The target is a thioredoxin-like protein from Solirubrobacter pauli.

Target sequence: MRGDGRLVIVYGDYECPFCAVLDQRLAELDVRVCFRHFPVRSSHPRAWPAACAAEAAAEQGAFWPMHDALFADQGRLEDPHLWSRAESLGLDVEAFDAARRSAAVLARVKASFRAGVSCGVVTTPSAFLDGVLHPGRDVLAALGT

Starting minibinder sequence: MSEEEYAYEEAKAVFLEVLEIVKEEFGEEEYKRSKDLYEKLKNKPPEVFFREFLALLEYLRNR

In silico complex, binder last:
């Protein structure tokens, strides 16, 4: 979670271009953002590994730096690209590589996807504002933009 | 592709992911019914697809 202001809970996918757009737009607003993983594996083969990389970075206190690095270059999500990001962020790359493959990280990403489905998320991006689900970029209109 | 077209194709992919959840949590009979529903809906207009998909999720939540 980062930022201050009204809470926006975003379910997103690092291979989804509209998720990257929403993420940038929310960064320009005075809102508090909570990002939840919703990797759509059947259409986005690297979304799941990217979500695991973000969680692995989170174990070293670097969730948001990795999150931003993943959205900054959505065409480069292969294993060497994930390692390069971890190295550039100054992470322990060996620990990062082990964590992103760990059962604990895989379970967290799976639980995030299932939680989204349970709450009615069927596309990305999807965002909750004041308990109301807004698909796509509709949350921006609700925030007055 | 438009954001709306993208969302519809993604929702179909999500439905397929949900089928695995259904099989795991509700068993083979519910999986088969849900899969049959997908096959009927995958070529319907997006309005019909989203309405019925959200209805399925509500039904499963209340089981």
């Amino acid at each position: 979670m980062r930022g201050d202001g009204r809470l926006v809970i975003v379910y997103g996918d690092y291979e989804c271009p509209f998720c990257a757009v929403l993420d940038q737009r929310l960064a320009e607003l005075d809102v508090r953002v909570c990002f939840r993983h919703f990797p759509v594996r059947s259409s986005h083969p690297r979304a799941w590994p990217a979500a695991c990389a973000a969680e692995a970075a989170a174990e070293q206190g670097a969730f948001w730096p990795m999150h931003d690095a993943l959205f900054a270059d959505q065409g480069r999500l292969e294993d060497p690209h994930l390692w390069s990001r971890a190295e550039s962020l100054g992470l322990d790359v060996e620990a990062f590589d082990a964590a992103r493959r760990s059962a604990a990280v895989l379970a967290r990403v799976k639980a995030s996807f299932r939680a989204g489905v349970s709450c009615g998320v069927v596309t990305t991006p999807s965002a909750f504002l004041d308990g109301v689900l807004h698909p796509g970029r509709d949350v921006l209109a609700a925030l007055g933009t | 592709m438009s954001e709306e077209e993208y969302a519809y194709e993604e929702a179909k992919a999500v439905f397929l992911e949900v089928l695995e959840i259904v099989k795991e949590e509700f068993g083979e009979e519910e999986y088969k019914r849900s899969k049959d529903l997908y096959e009927k809906l995958k070529n319907k207009p997006p309005e019909v697809f989203f309405r019925e998909f959200l209805a399925l999720l509500e039904y499963l939540r209340n089981r």

All structures, and all judgments of whether a change raises, lowers or preserves binding, are computed rather than measured.

## Mutant 1: Glu9Tyr

Should the binder with Glu9Tyr bind the target worse than the starting design?

Result: No, it is predicted to bind about the same. Glu9, in the binder's first helix, has no stable contact with the target, and tyrosine only grazes the target's Ser43. Some contacts shift elsewhere, to no clear net effect. The starting design remains the current lead.

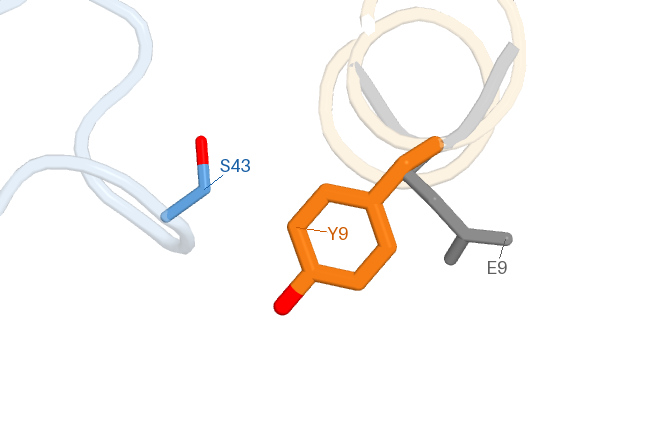
Glu9Tyr beside target Ser43, with the old side chain gray, the new one orange and the target blue. Each close-up shows one of several predicted models, with close polar atoms joined by dashes; only those that persist from model to model count as bonds in the text.

## Mutant 2: Phe53Trp

Does Phe53Trp improve or worsen binding to the target?

Result: It greatly worsens predicted binding and is discarded. At this position in the third helix, either ring rests against the target's Val122. The contacts alone do not explain the loss, though the larger tryptophan may be hard to accommodate.

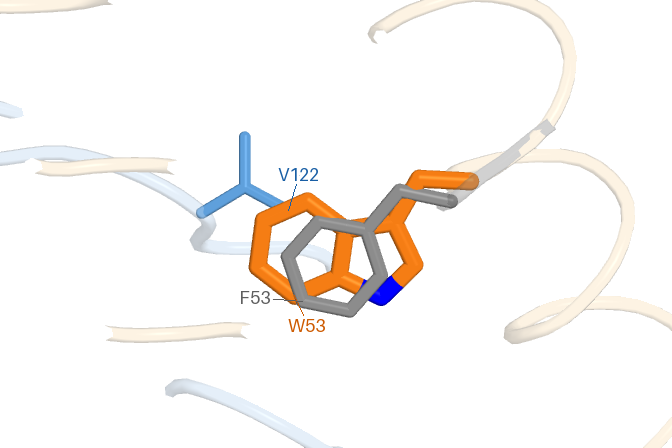
Phe53Trp beside target Val122.

## Mutant 3: Ala11Lys

Is the Ala11Lys mutant predicted to be a better binder than the current lead?

Result: No, it is predicted to be far worse, and alanine stays. Ala11, in the first helix, lightly touches the target's Val122 and Thr123. The mutant cannot be placed reliably on the target, so its contacts are unknown. A long, charged side chain probably fits poorly so near a nonpolar valine.

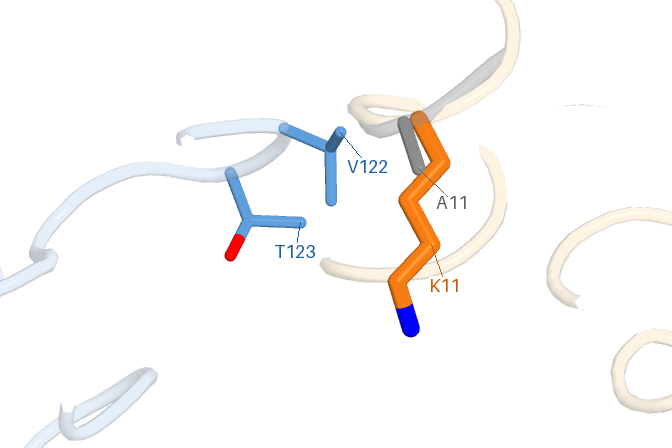
Ala11Lys with target Val122 and Thr123.

## Mutant 4: Ala11Val

Would Ala11Val hurt how the binder sticks to the target?

Result: Yes, it is predicted to hurt badly and is not kept. Valine packs against the target's Val122, which alanine only brushes. Although binder Glu10 gains a hydrogen bond to target Thr123, binder Ala7 and Phe50 lose their packing on that residue, and binder Leu54 loses Val122. Even modest extra bulk here seems to disturb the surrounding fit.

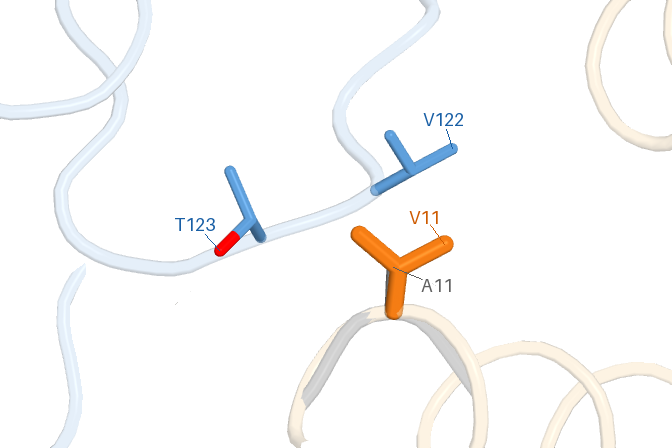
Ala11Val with target Val122 and Thr123.

## Mutant 5: Glu10Val

Is binding diminished in the Glu10Val mutant?

Result: No, predicted binding is enhanced, and this mutant becomes the current lead. Glu10, in the first helix, packs against the target's Val40, Thr123 and Thr124 and hydrogen-bonds to Thr124, but its negative charge lies near the target's Asp13. Valine gives up Thr124 while keeping Val40 and Thr123, and the backbone of binder Ala7 gains a hydrogen bond to Thr123. Relieving the repulsion with a compact side chain probably outweighs the lost bonds.

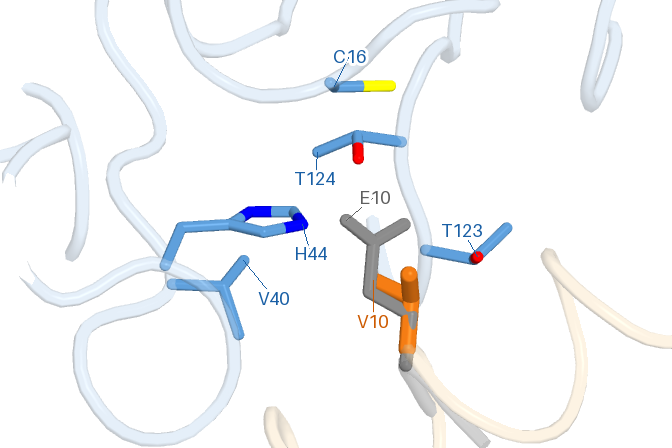
Glu10Val among target Cys16, Val40, His44, Thr123 and Thr124.

## Mutant 6: Phe53Tyr

True or false: the Phe53Tyr mutant and the current lead bind about equally?

Result: False; the mutant is predicted to bind worse, so Phe53 stays. Tyrosine meets the target's Val122 just as phenylalanine does, leaving no lost contact to blame. Like tryptophan, it adds both size and a polar group, either of which may suit this nonpolar spot poorly.

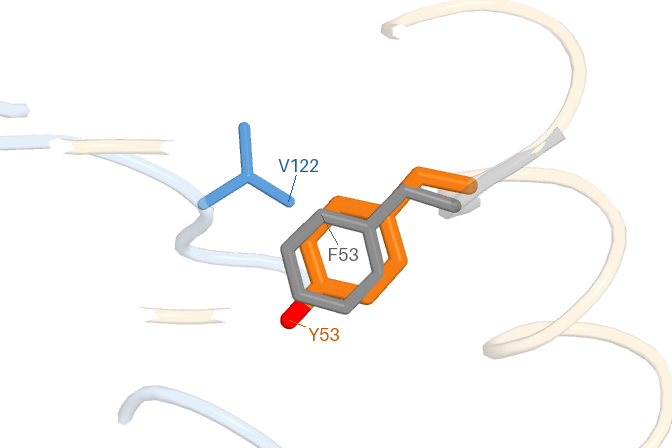
Phe53Tyr beside target Val122.

## Mutant 7: Glu4Asp

Should the Glu4Asp mutant bind worse than the current lead?

Result: No, it is expected to bind about the same, and the lead is unchanged. Neither acid at this first-helix position holds a contact with the target, which may be why shortening it matters little. A salt bridge appears between binder Glu24 and target Lys110, without evident benefit.

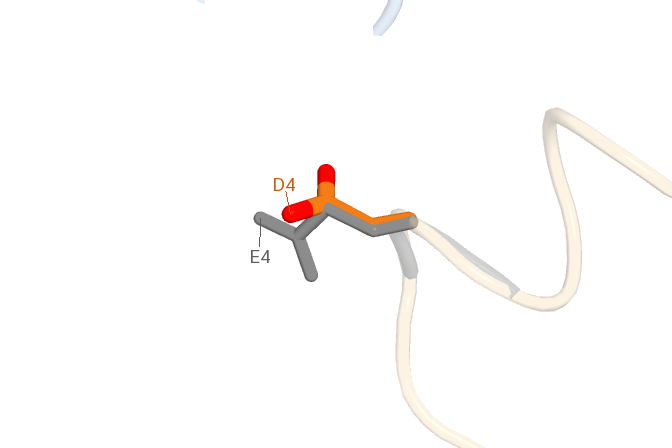
Glu4Asp, with no target residue near enough to draw.

## Mutant 8: Val14Met

Does Val14Met strengthen or weaken binding?

Result: It sharply weakens predicted binding and is dropped. Val14, midway along the first helix, nestles among the target's Phe38, Val40 and Val122. With methionine, no dependable arrangement of the complex emerges. Both residues are nonpolar, so the likely problem is shape: the longer chain may overfill a space that suits valine.

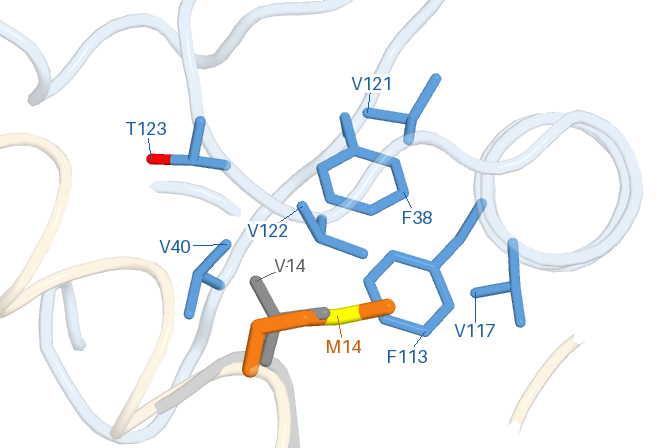
Val14Met amid target residues including Phe38, Val40, Phe113, Val117 and Val122.

## Mutant 9: Phe50Trp

Is the Phe50Trp mutant predicted to be the better binder here?

Result: No, it is predicted to be worse, and the current lead stands. Phe50, in the third helix, lies against the target's Val122, while tryptophan reaches Thr123 as well. Binder Ala13 also gains a backbone hydrogen bond to target Ser42, and binder Glu24 a salt bridge to target Lys110. These gains leave the decline unexplained: more contacts need not mean a better fit.

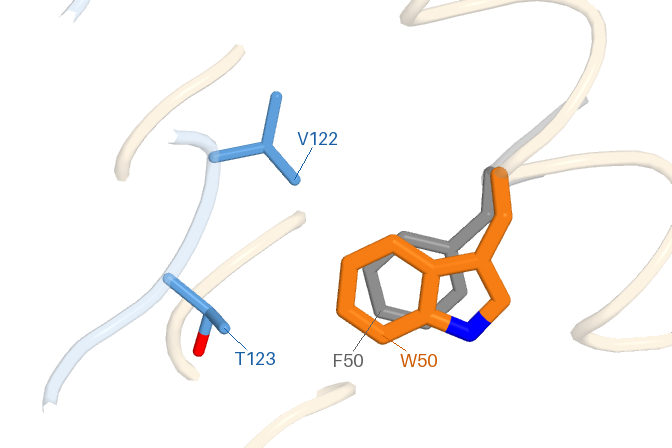
Phe50Trp with target Val122 and Thr123.

## Mutant 10: Glu3Asn

Would Glu3Asn hurt the binder's hold on the target?

Result: Yes, it is predicted to hurt, so Glu3 is retained. Near the start of the first helix, Glu3 packs against the target's Phe18 and Arg137, forming a salt bridge with the arginine and a hydrogen bond to its backbone. Asparagine keeps only Phe18, apparently lacking the reach and charge to hold Arg137. A new salt bridge from binder Glu24 to target Lys110 does not compensate.

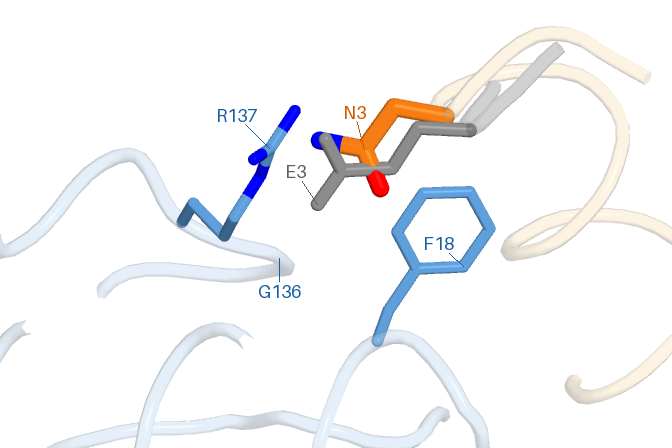
Glu3Asn with target Phe18, Gly136 and Arg137.

## Mutant 11: Arg61Ser

Is binding reduced in the Arg61Ser mutant?

Result: No, predicted binding is about the same, and the replacement is not carried forward. Arg61, in the third helix, hydrogen-bonds to the backbone of the target's Ser118, whereas serine makes no lasting contact. That bond seems to contribute little, perhaps because water can take its place.

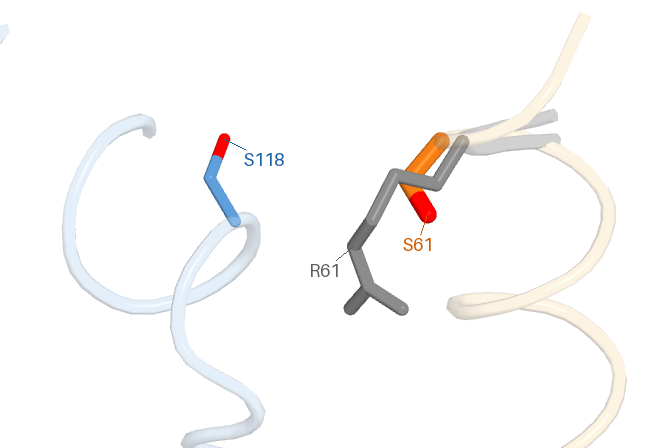
Arg61Ser beside target Ser118.

## Mutant 12: Glu17Asp

True or false: the Glu17Asp mutant and the current lead bind about equally?

Result: False; the mutant is predicted to bind better and becomes the current lead, with Val10 retained. Glu17, in the first helix, hydrogen-bonds to the backbone of the target's Arg41 and Ser42 and rests on its Phe113. Aspartate keeps all this, adding packing against Arg41 and a hydrogen bond to the Ser42 side chain. Binder Ala13 now meets target Ser42 and Ser43, and binder Leu16 meets Ser42. The shorter acid appears to let the helix settle closer to this loop.

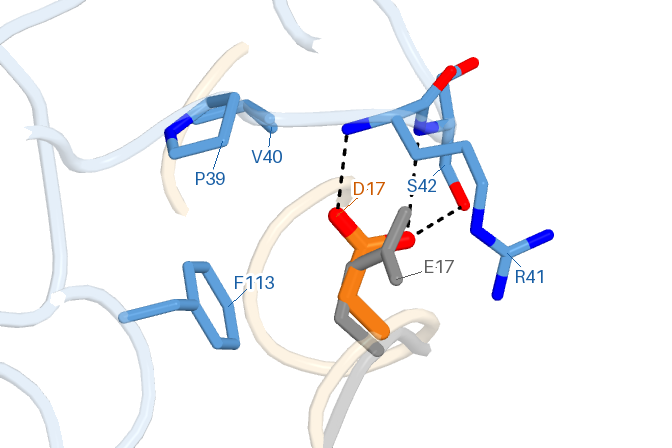
Glu17Asp with target Pro39, Val40, Arg41, Ser42 and Phe113.

## Mutant 13: Asp17Tyr

Should the Asp17Tyr mutant bind less well than the current lead?

Result: Yes, it is predicted to bind far worse, and Asp17 stays. Tyrosine still lies against the target's Arg41 and Phe113 but makes none of aspartate's hydrogen bonds. Binder Ala13 and Leu16 lose their packing on the loop too. The ring probably holds the helix away and cannot stand in for a carboxylate.

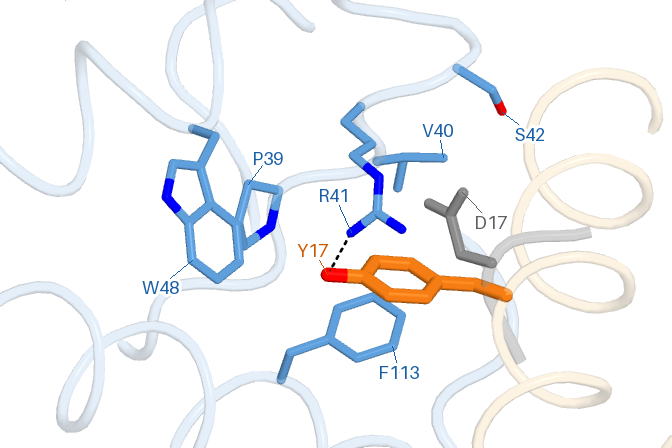
Asp17Tyr amid target residues including Arg41, Ser42, Trp48 and Phe113.

## Mutant 14: Ala13Gly

Does Ala13Gly improve or worsen binding?

Result: Neither; the prediction looks neutral, and the lead is unchanged. Ala13, in the first helix, sits against the target's Ser42 and Ser43, while glycine only skims these and Val40. The methyl group's packing therefore seems a minor contribution.

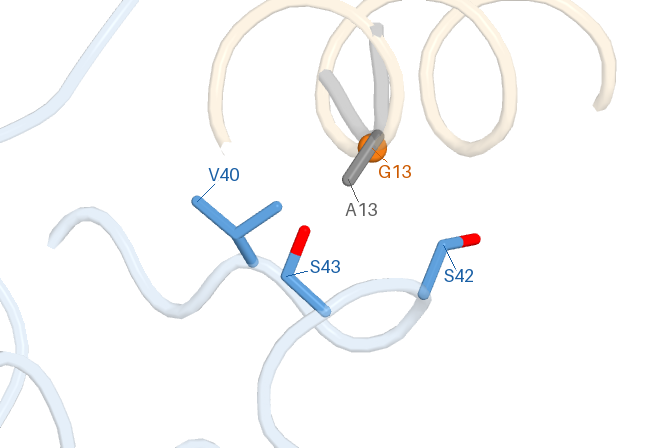
Ala13Gly with target Val40, Ser42 and Ser43.

## Mutant 15: Arg61Ser

Now that the current lead carries Asp17, is Arg61Ser predicted to give a better binder?

Result: No, it is predicted to be comparable, and Arg61 remains. Serine again gives up the hydrogen bond to the backbone of the target's Ser118 and makes no stable contact in its place. The same outcome in two backgrounds suggests that this bond is dispensable.

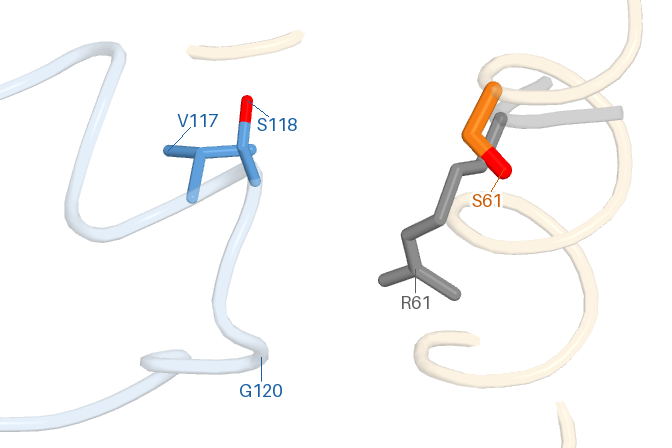
Arg61Ser with target Val117, Ser118 and Gly120.

## Mutant 16: Val10Thr

Would Val10Thr hurt how the binder sticks?

Result: No, it is expected to have no real effect, and the current lead keeps valine. Threonine has nearly the same branched shape and likewise packs against the target's Val40 and Thr123. A hydroxyl seems acceptable here on a small, uncharged side chain.

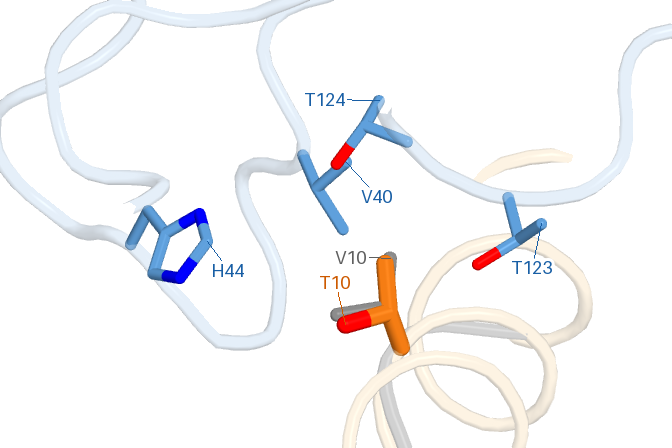
Val10Thr with target Val40, His44, Thr123 and Thr124.

## Mutant 17: Val10Tyr

Is binding diminished in the Val10Tyr mutant?

Result: Yes, predicted binding is greatly diminished, and the replacement is discarded. Tyrosine keeps valine's contacts and also reaches the target's Asp13, Phe38, His44 and Thr124, hydrogen-bonding to Asp13, Thr124 and the Phe38 backbone. Binder Ala13, however, loses its packing on target Ser42 and Ser43, though its backbone gains a hydrogen bond to Ser42. The ring's added contacts may reflect crowding that shifts the helix.

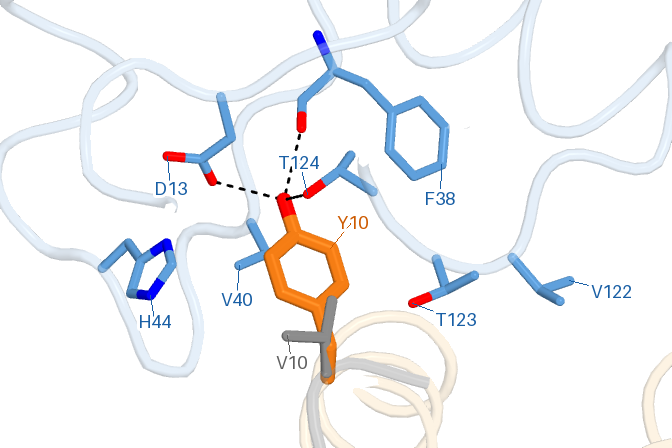
Val10Tyr amid target residues including Asp13, Phe38, Val40, His44 and Thr124.

## What this target wants

The best design is Glu10Val + Glu17Asp, which is predicted to bind far better than the starting design and has a confidently modelled interface.

Final sequence: MSEEEYAYEVAKAVFLDVLEIVKEEFGEEEYKRSKDLYEKLKNKPPEVFFREFLALLEYLRNR

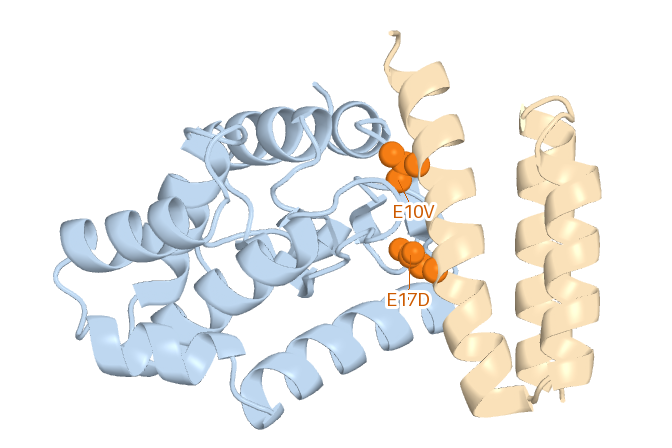
The final complex, with the target pale blue, the binder pale orange and the side chains changed by Glu10Val + Glu17Asp as orange spheres.

The binder's first helix carries most of the interface. At position 10, the predictions favor a compact, uncharged residue, valine or threonine, against the target's Val40 and Thr123. At position 17 they favor an acid, aspartate over glutamate, to hydrogen-bond with the target's Arg41 and Ser42. They also favor keeping Glu3 paired with target Arg137, a small alanine at position 11, and Val14 among target Phe38, Val40 and Val122. In the third helix, Phe50 and Phe53 suit the target's Val122 better than the alternatives tried. Binder positions 4, 9, 13 and 61 tolerate the replacements tested.

The predictions argue against placing a negative charge near the target's Asp13 and against giving up the acids at binder positions 3 and 17. Most consistently, they disfavor side chains bulkier than those of the best design at positions 10, 11, 14, 17, 50 and 53, even when the larger residue touches more of the target.